Designing a minibinder against Vibrio LafD

The binder covers a long, helical surface of LafD, a Vibrio protein, where leucines and aromatic side chains lie among charged and polar ones. The starting design is a minibinder of 93 residues. Its second helix runs along this surface and supplies most of the contacts, flanked by the first and third.

Target sequence: MVSKHKVLTEQFRQLSQLIQIATQTADWDALKHHDLQLRELLASHKPYLNDPELATEIQRTKTVYANALNSLENELSKLQQEMSLVSAQLERATAYQLAMTMESTE

Starting binder sequence: MSTEEKYKKAMKKIKEEMKKNAGNPEVLKVYKEIYKEAKKVLKRWKKIIGIIGRFVATIYYFGTLTGEEVSEEIEKKAEKLRKLLKKIKKFLN

Computed backbone of the complex, before any changes:
């Protein structure tokens, strides 16, 4: 009975589902945690990863990671925009402070 | 200059203004609020960058273990990210 391959296939499926859920809900801490779990799974089961029985789940996992990367890149783009807004707030605060100083010395 | 570099420079300036205005509570409060928001955004940004780096590394590791080629799209993302992480490590350390 090939129980190791069945267990490994189910573990890949479970982690893929958890990564998909974390991506959809923008739970980046969960996403990081599930990646750590997947890395350990890969490291522990190297001889079994080329098994044709696992090929479908392996390909699903790769696709799930690619989709998660796209979502992470979109989140990064949003954060870069937020960083620019903070910089603009600083510029406005500095300009207001200068205007108030000039008004006081009149 | 990259967005990250501009932002780090802006955070430096905010700290300088807080120091200059330590004797003016109204002005200090404004800069403190801006600094607090800046720290939150930077922390979230660093977290996302770190996760992207880990995900790219895992995809390459998986491909190496299975003997399958990494897609051209992912290779482009990995190279872009690798350059970005190199710049960030230099600024954060």

Every structure and binding effect described here is computed, not measured. Each variant is built on, and compared with, the best design so far, called the current lead.

1. With E68D and E73Q together, predicted affinity is essentially unchanged. In the binder's loop, Asp68 keeps the salt bridge that glutamate makes with target Lys62, so the shorter acid apparently suffices. Binder position 73, in the third helix, gives up only a marginal contact with target Asn70.

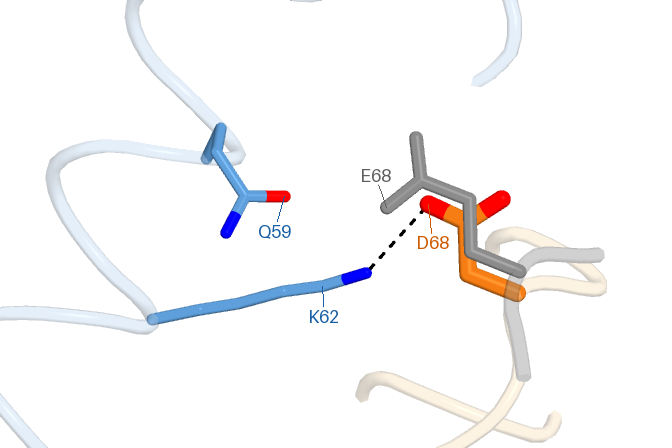
E68D near target Gln59 and Lys62, with the old side chain in gray, the new one in orange and target residues in blue. Each close-up shows one of several predicted models, with close polar atoms joined by dashes; the description keeps to bonds found in a majority of the models.

2. The F55L mutation, in the second helix, leaves computed binding about level. Binder Phe55 sits among target Ile19, Leu31, Asp35, Tyr65, Ala68 and Leu69. Leucine lets go of Ile19 and Ala68 but reaches Leu72, suggesting that this largely hydrophobic pocket does not require a ring.

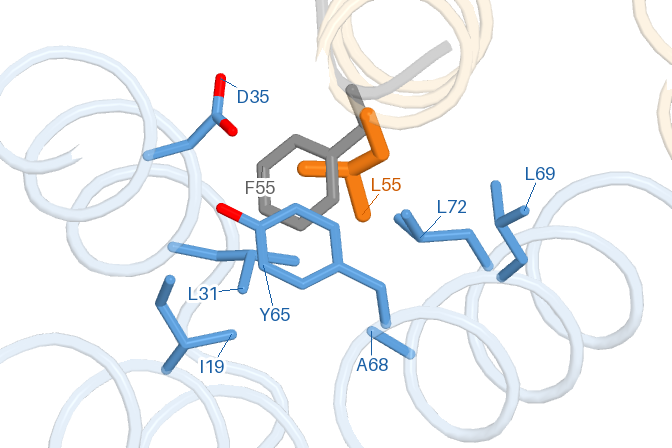
F55L with target Ile19, Leu31, Asp35, Tyr65, Ala68, Leu69 and Leu72.

3. The I49Q variant is expected to be a weaker binder. Ile49, in the binder's second helix, rests against target Leu76, which glutamine hardly reaches; a polar amide is probably a poor cover for that leucine. The hydrogen bond from binder Glu4 to target Gln80 also disappears.

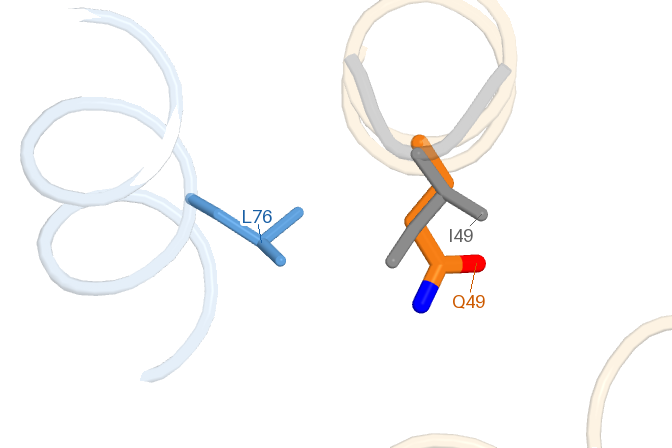
I49Q beside target Leu76.

4. Combining I49V with F55L is predicted to be harmless. Binder Val49 retains the contact with target Leu76, and Leu55 sits as it does in variant 2. Set against the glutamine result, this suggests that nonpolar character matters more at position 49 than exact size.

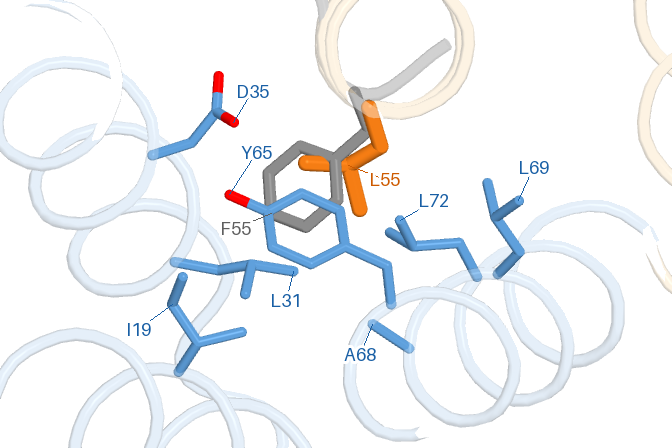
F55L among target Ile19, Leu31, Asp35, Tyr65, Ala68, Leu69 and Leu72.

5. Under E4D, in the first helix, computed binding holds steady. The shorter acid forfeits the hydrogen bond to target Gln80 and merely grazes Met83. That bond therefore seems dispensable, and its loss is unlikely to explain variant 3 alone.

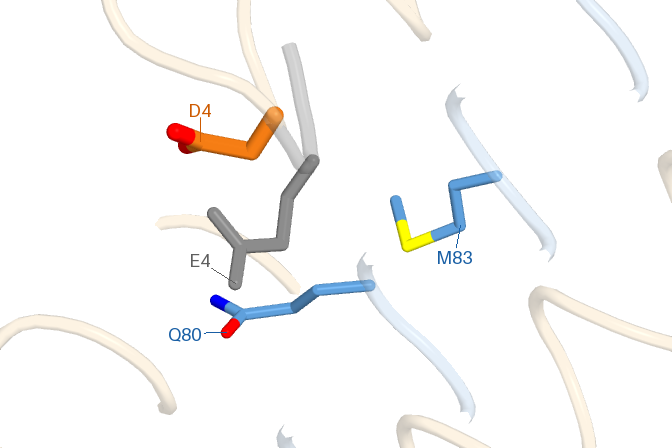
E4D with target Gln80 and Met83.

6. With V27M and A38G, both in the second helix, predicted affinity is higher, and this variant becomes the current lead. Binder Val27 only brushes target Gln97, whereas the longer, flexible methionine lies against both Tyr96 and Gln97. Gly38, like the alanine it replaces, scarcely meets target Val86, and binder Ala10 gains contact with target Ser87. Methionine's reach is a plausible cause, but neither mutation is tested alone.

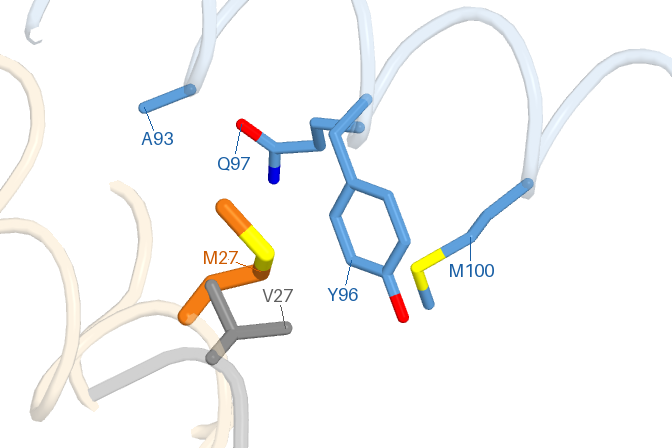
V27M with target Ala93, Tyr96, Gln97 and Met100.

7. The pair N21H and K47N has no clear effect on predicted affinity. In the first helix, His21 leans on target Gln97 in place of asparagine's hydrogen bond. In the second, Asn47 exchanges lysine's salt bridge with target Asp29 for a hydrogen bond to Lys32. Both sites seem to accept other polar groups.

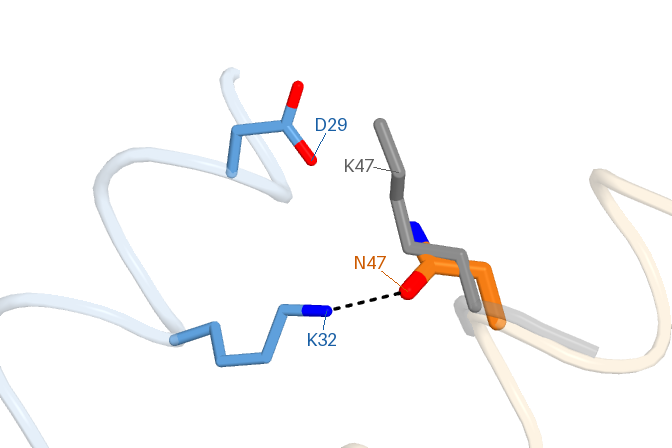
K47N near target Asp29 and Lys32.

8. With Y31R, computed binding goes down. Tyr31, in the binder's second helix, lays its ring against target Leu90 and Ala93 and hydrogen-bonds to Gln97. Arginine leaves Leu90 and only skims Ala93, Thr94 and Gln97, while binder Asn21 also loses its bond to Gln97. A flexible, charged chain apparently cannot replace a ring that offers both nonpolar surface and a hydroxyl.

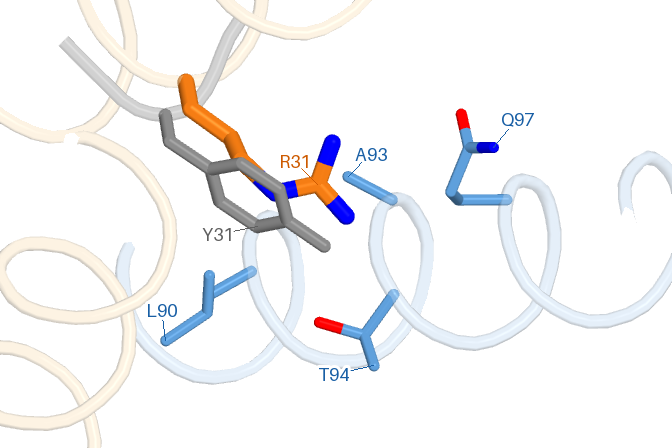
Y31R with target Leu90, Ala93, Thr94 and Gln97.

9. Introducing A10G and L42D is predicted to be neutral. Gly10, in the first helix, loses alanine's contact with target Ser87, and Asp42, in the second, drops leucine's faint touch on Met83. A new salt bridge between binder Lys6 and target Glu91 may offset these small losses.

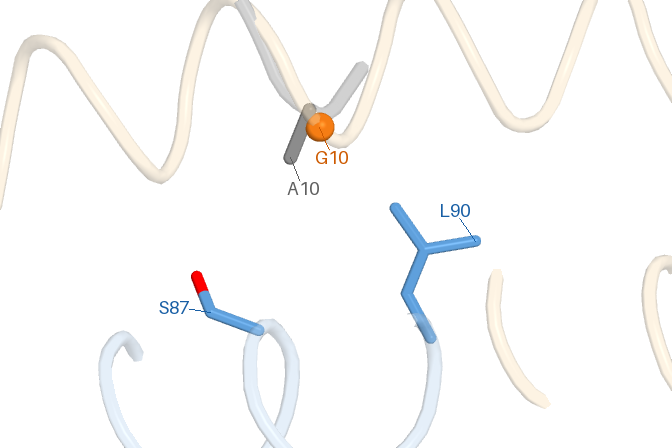
A10G near target Ser87 and Leu90.

10. The E68P variant is expected to bind about as well as the current lead, in which binder Glu68 hydrogen-bonds to target Gln59 and pairs with Lys62. Proline makes no lasting target contact. These loop interactions probably contribute little, as is common for exposed charge pairs.

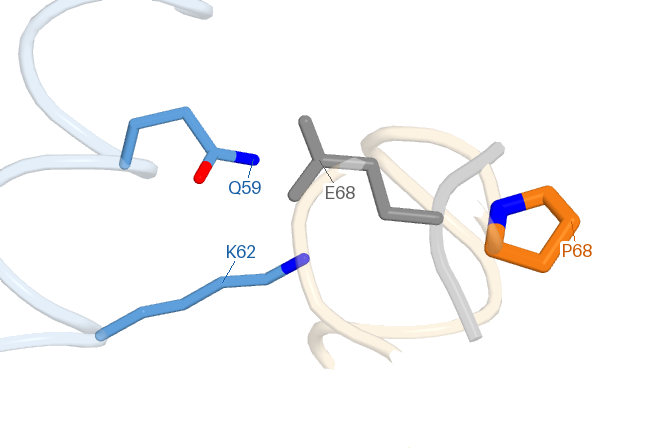
E68P near target Gln59 and Lys62.

11. The I52Y variant is expected to be a stronger binder and takes over as the current lead. Ile52, in the binder's second helix, contacts target Leu69 and Leu72. Tyrosine keeps both and extends to Glu73, touching it and forming a hydrogen bond. Its ring and hydroxyl seem well matched to a spot where leucines border an acid, even though binder Trp45 loses contact with target Leu76.

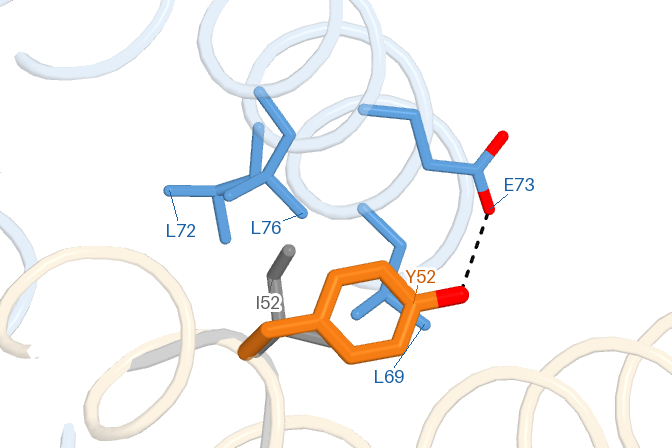
I52Y with target Leu69, Leu72, Glu73 and Leu76.

12. After K47Y, predicted affinity stays much the same. Binder Tyr47 replaces the salt bridge to target Asp29 with a hydrogen bond and rests on Lys32, while binder Arg54 loses its contact with that lysine. The exchange appears roughly even.

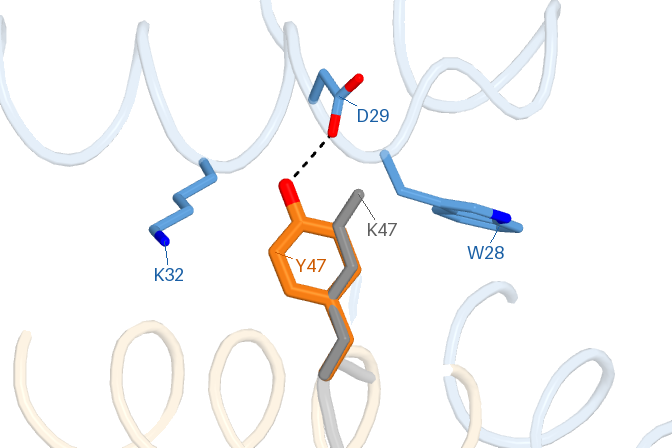
K47Y with target Trp28, Asp29 and Lys32.

13. The K47H mutation is predicted to be harmless. Histidine hydrogen-bonds to target Asp29 where lysine forms a salt bridge. As with asparagine and tyrosine, the result implies that binder position 47 needs no full positive charge.

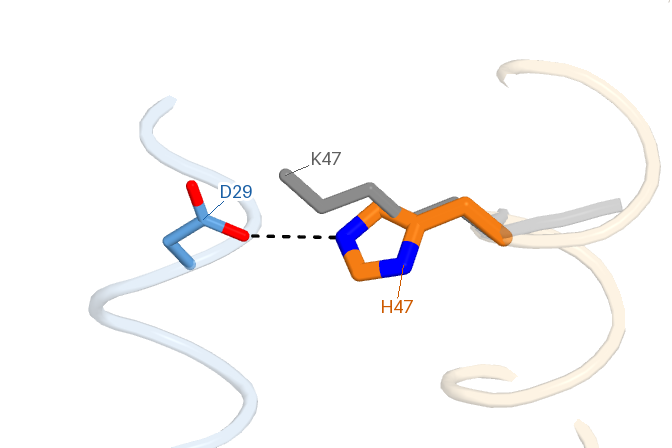
K47H beside target Asp29.

14. With G63A, late in the second helix, computed binding does not appreciably move. Neither glycine nor alanine holds a contact with the target. Alanine generally favors helices, but no predicted benefit appears here.

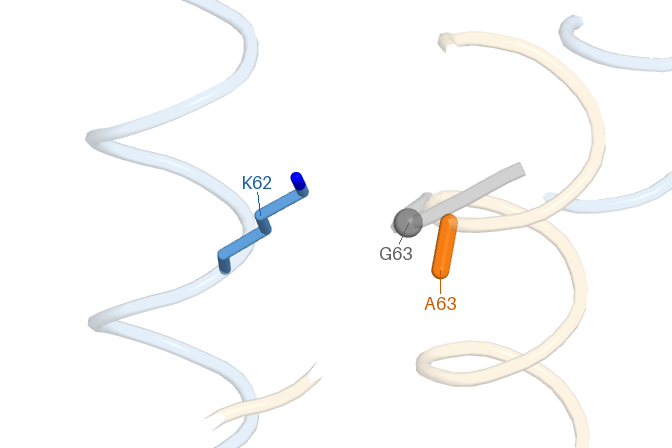
G63A near target Lys62.

15. For V56I, in the second helix, predicted affinity is similar to that of the current lead. Both branched side chains meet target Leu69. Binder Ile59 and Thr66 gain contacts with target Leu69 and Ile58, respectively, while binder Lys77 loses Leu69 and Asn70, so the extra carbon seems only to redistribute contacts.

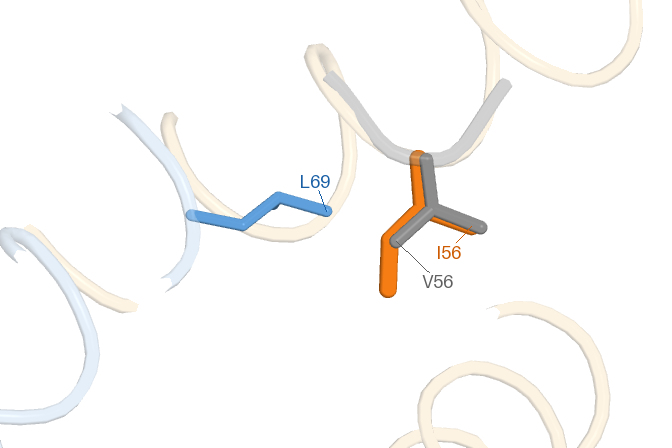
V56I beside target Leu69.

16. Pairing K47Y with A57G leaves computed binding effectively unaltered. Binder Tyr47 again engages target Asp29 and Lys32. Position 57, in the second helix, lies just at the edge of target Arg39 with either residue, so its methyl group appears expendable.

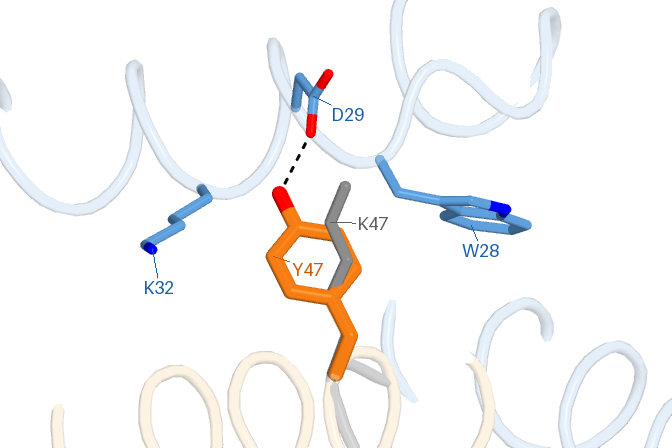
K47Y alongside target Trp28, Asp29 and Lys32.

17. Together, T3P and W45Y are predicted to be neutral. Pro3, at the start of the first helix, keeps threonine's contact with target Gln80 but not Ser84. In the second helix, Tyr45 preserves tryptophan's contacts with target Leu79 and Met83, adds Leu76 and hydrogen-bonds to Gln80. A richer set of contacts thus need not raise predicted affinity.

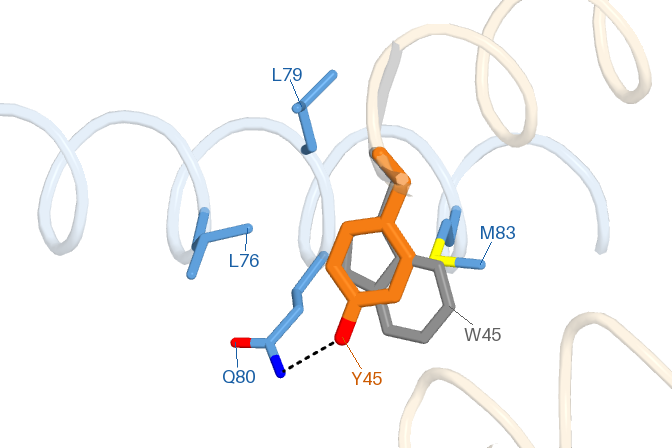
W45Y with target Leu76, Leu79, Gln80 and Met83.

18. The variant carrying V41I and A57G is expected to be neither a stronger nor a weaker binder. Ile41, in the second helix, adds target Met83 to valine's contact with Glu82, and Gly57 remains marginal to target Arg39. Binder Glu37 no longer crowds the like-charged target Glu82, and the contacts do not explain why these changes bring no gain.

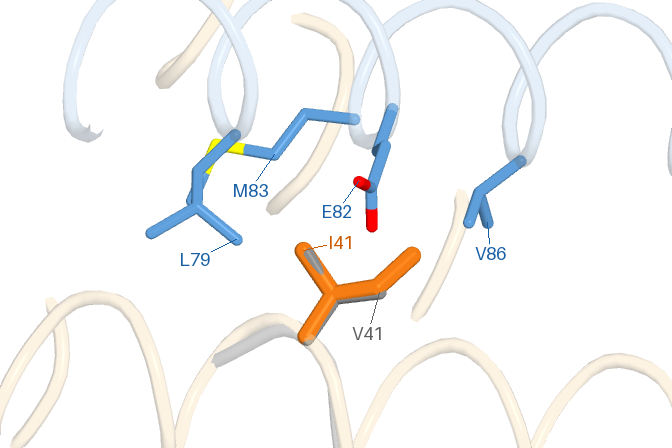
V41I with target Leu79, Glu82, Met83 and Val86.

19. With F62M and K80A, predicted affinity shows no real change. Near the end of the second helix, Met62 keeps phenylalanine's contacts with target Leu42, Ile58, Thr61 and Lys62, trading Phe12 and Leu38 for Tyr65. Ala80, in the third helix, gives up lysine's salt bridge to target Glu73. Added contacts from binder Ile59, Tyr61 and Thr66 may compensate.

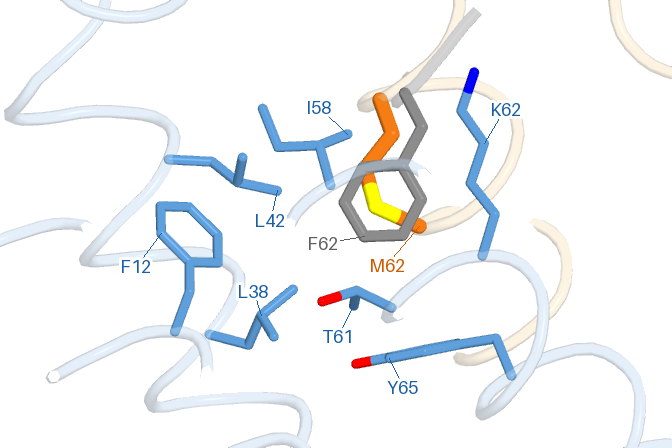
F62M with target Phe12, Leu38, Leu42, Ile58, Thr61, Lys62 and Tyr65.

The best design overall is variant 11, which carries V27M, A38G and I52Y. Its interface is modelled with confidence, and its predicted affinity is far higher than that of the starting design.

Final binder sequence: MSTEEKYKKAMKKIKEEMKKNAGNPEMLKVYKEIYKEGKKVLKRWKKIIGIYGRFVATIYYFGTLTGEEVSEEIEKKAEKLRKLLKKIKKFLN

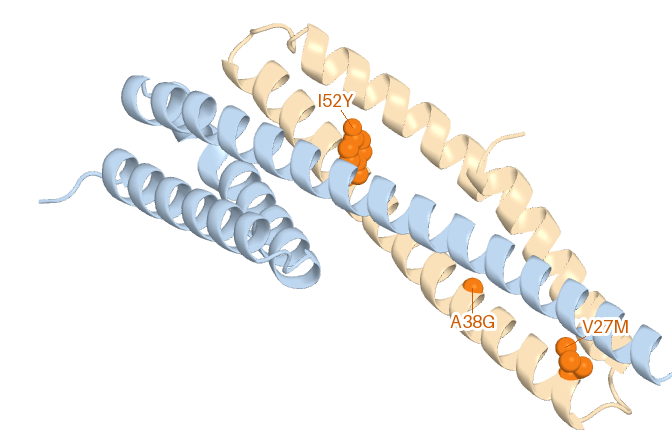
The final complex, with the target in pale blue, the binder in pale orange and side chains that differ from the start as orange spheres.

The predictions favor a binder whose second helix covers LafD's nonpolar stripe and reaches the polar residues at its edges. Tyrosine suits binder position 52, spanning target Leu69, Leu72 and Glu73, and position 31, spanning Leu90, Ala93 and Gln97. Position 49 calls for a nonpolar side chain, isoleucine or valine, against target Leu76. Methionine at 27, beside target Tyr96 and Gln97, is favored in combination with glycine at 38.

Binder positions 41, 45, 55, 56 and 62 extend the hydrophobic interface and tolerate the conservative replacements tried, in some cases only tested alongside a second mutation. Binder Ile48 and Ile51, against target Trp28 and Leu72, and Arg54 and Thr58, bonded to target Asp35, also sit centrally but are untested. The polar contacts of binder positions 4, 21, 47, 68 and 80 appear replaceable. What the predictions advise against is exchanging close nonpolar contact for a polar or charged chain, as with glutamine at 49 or arginine at 31.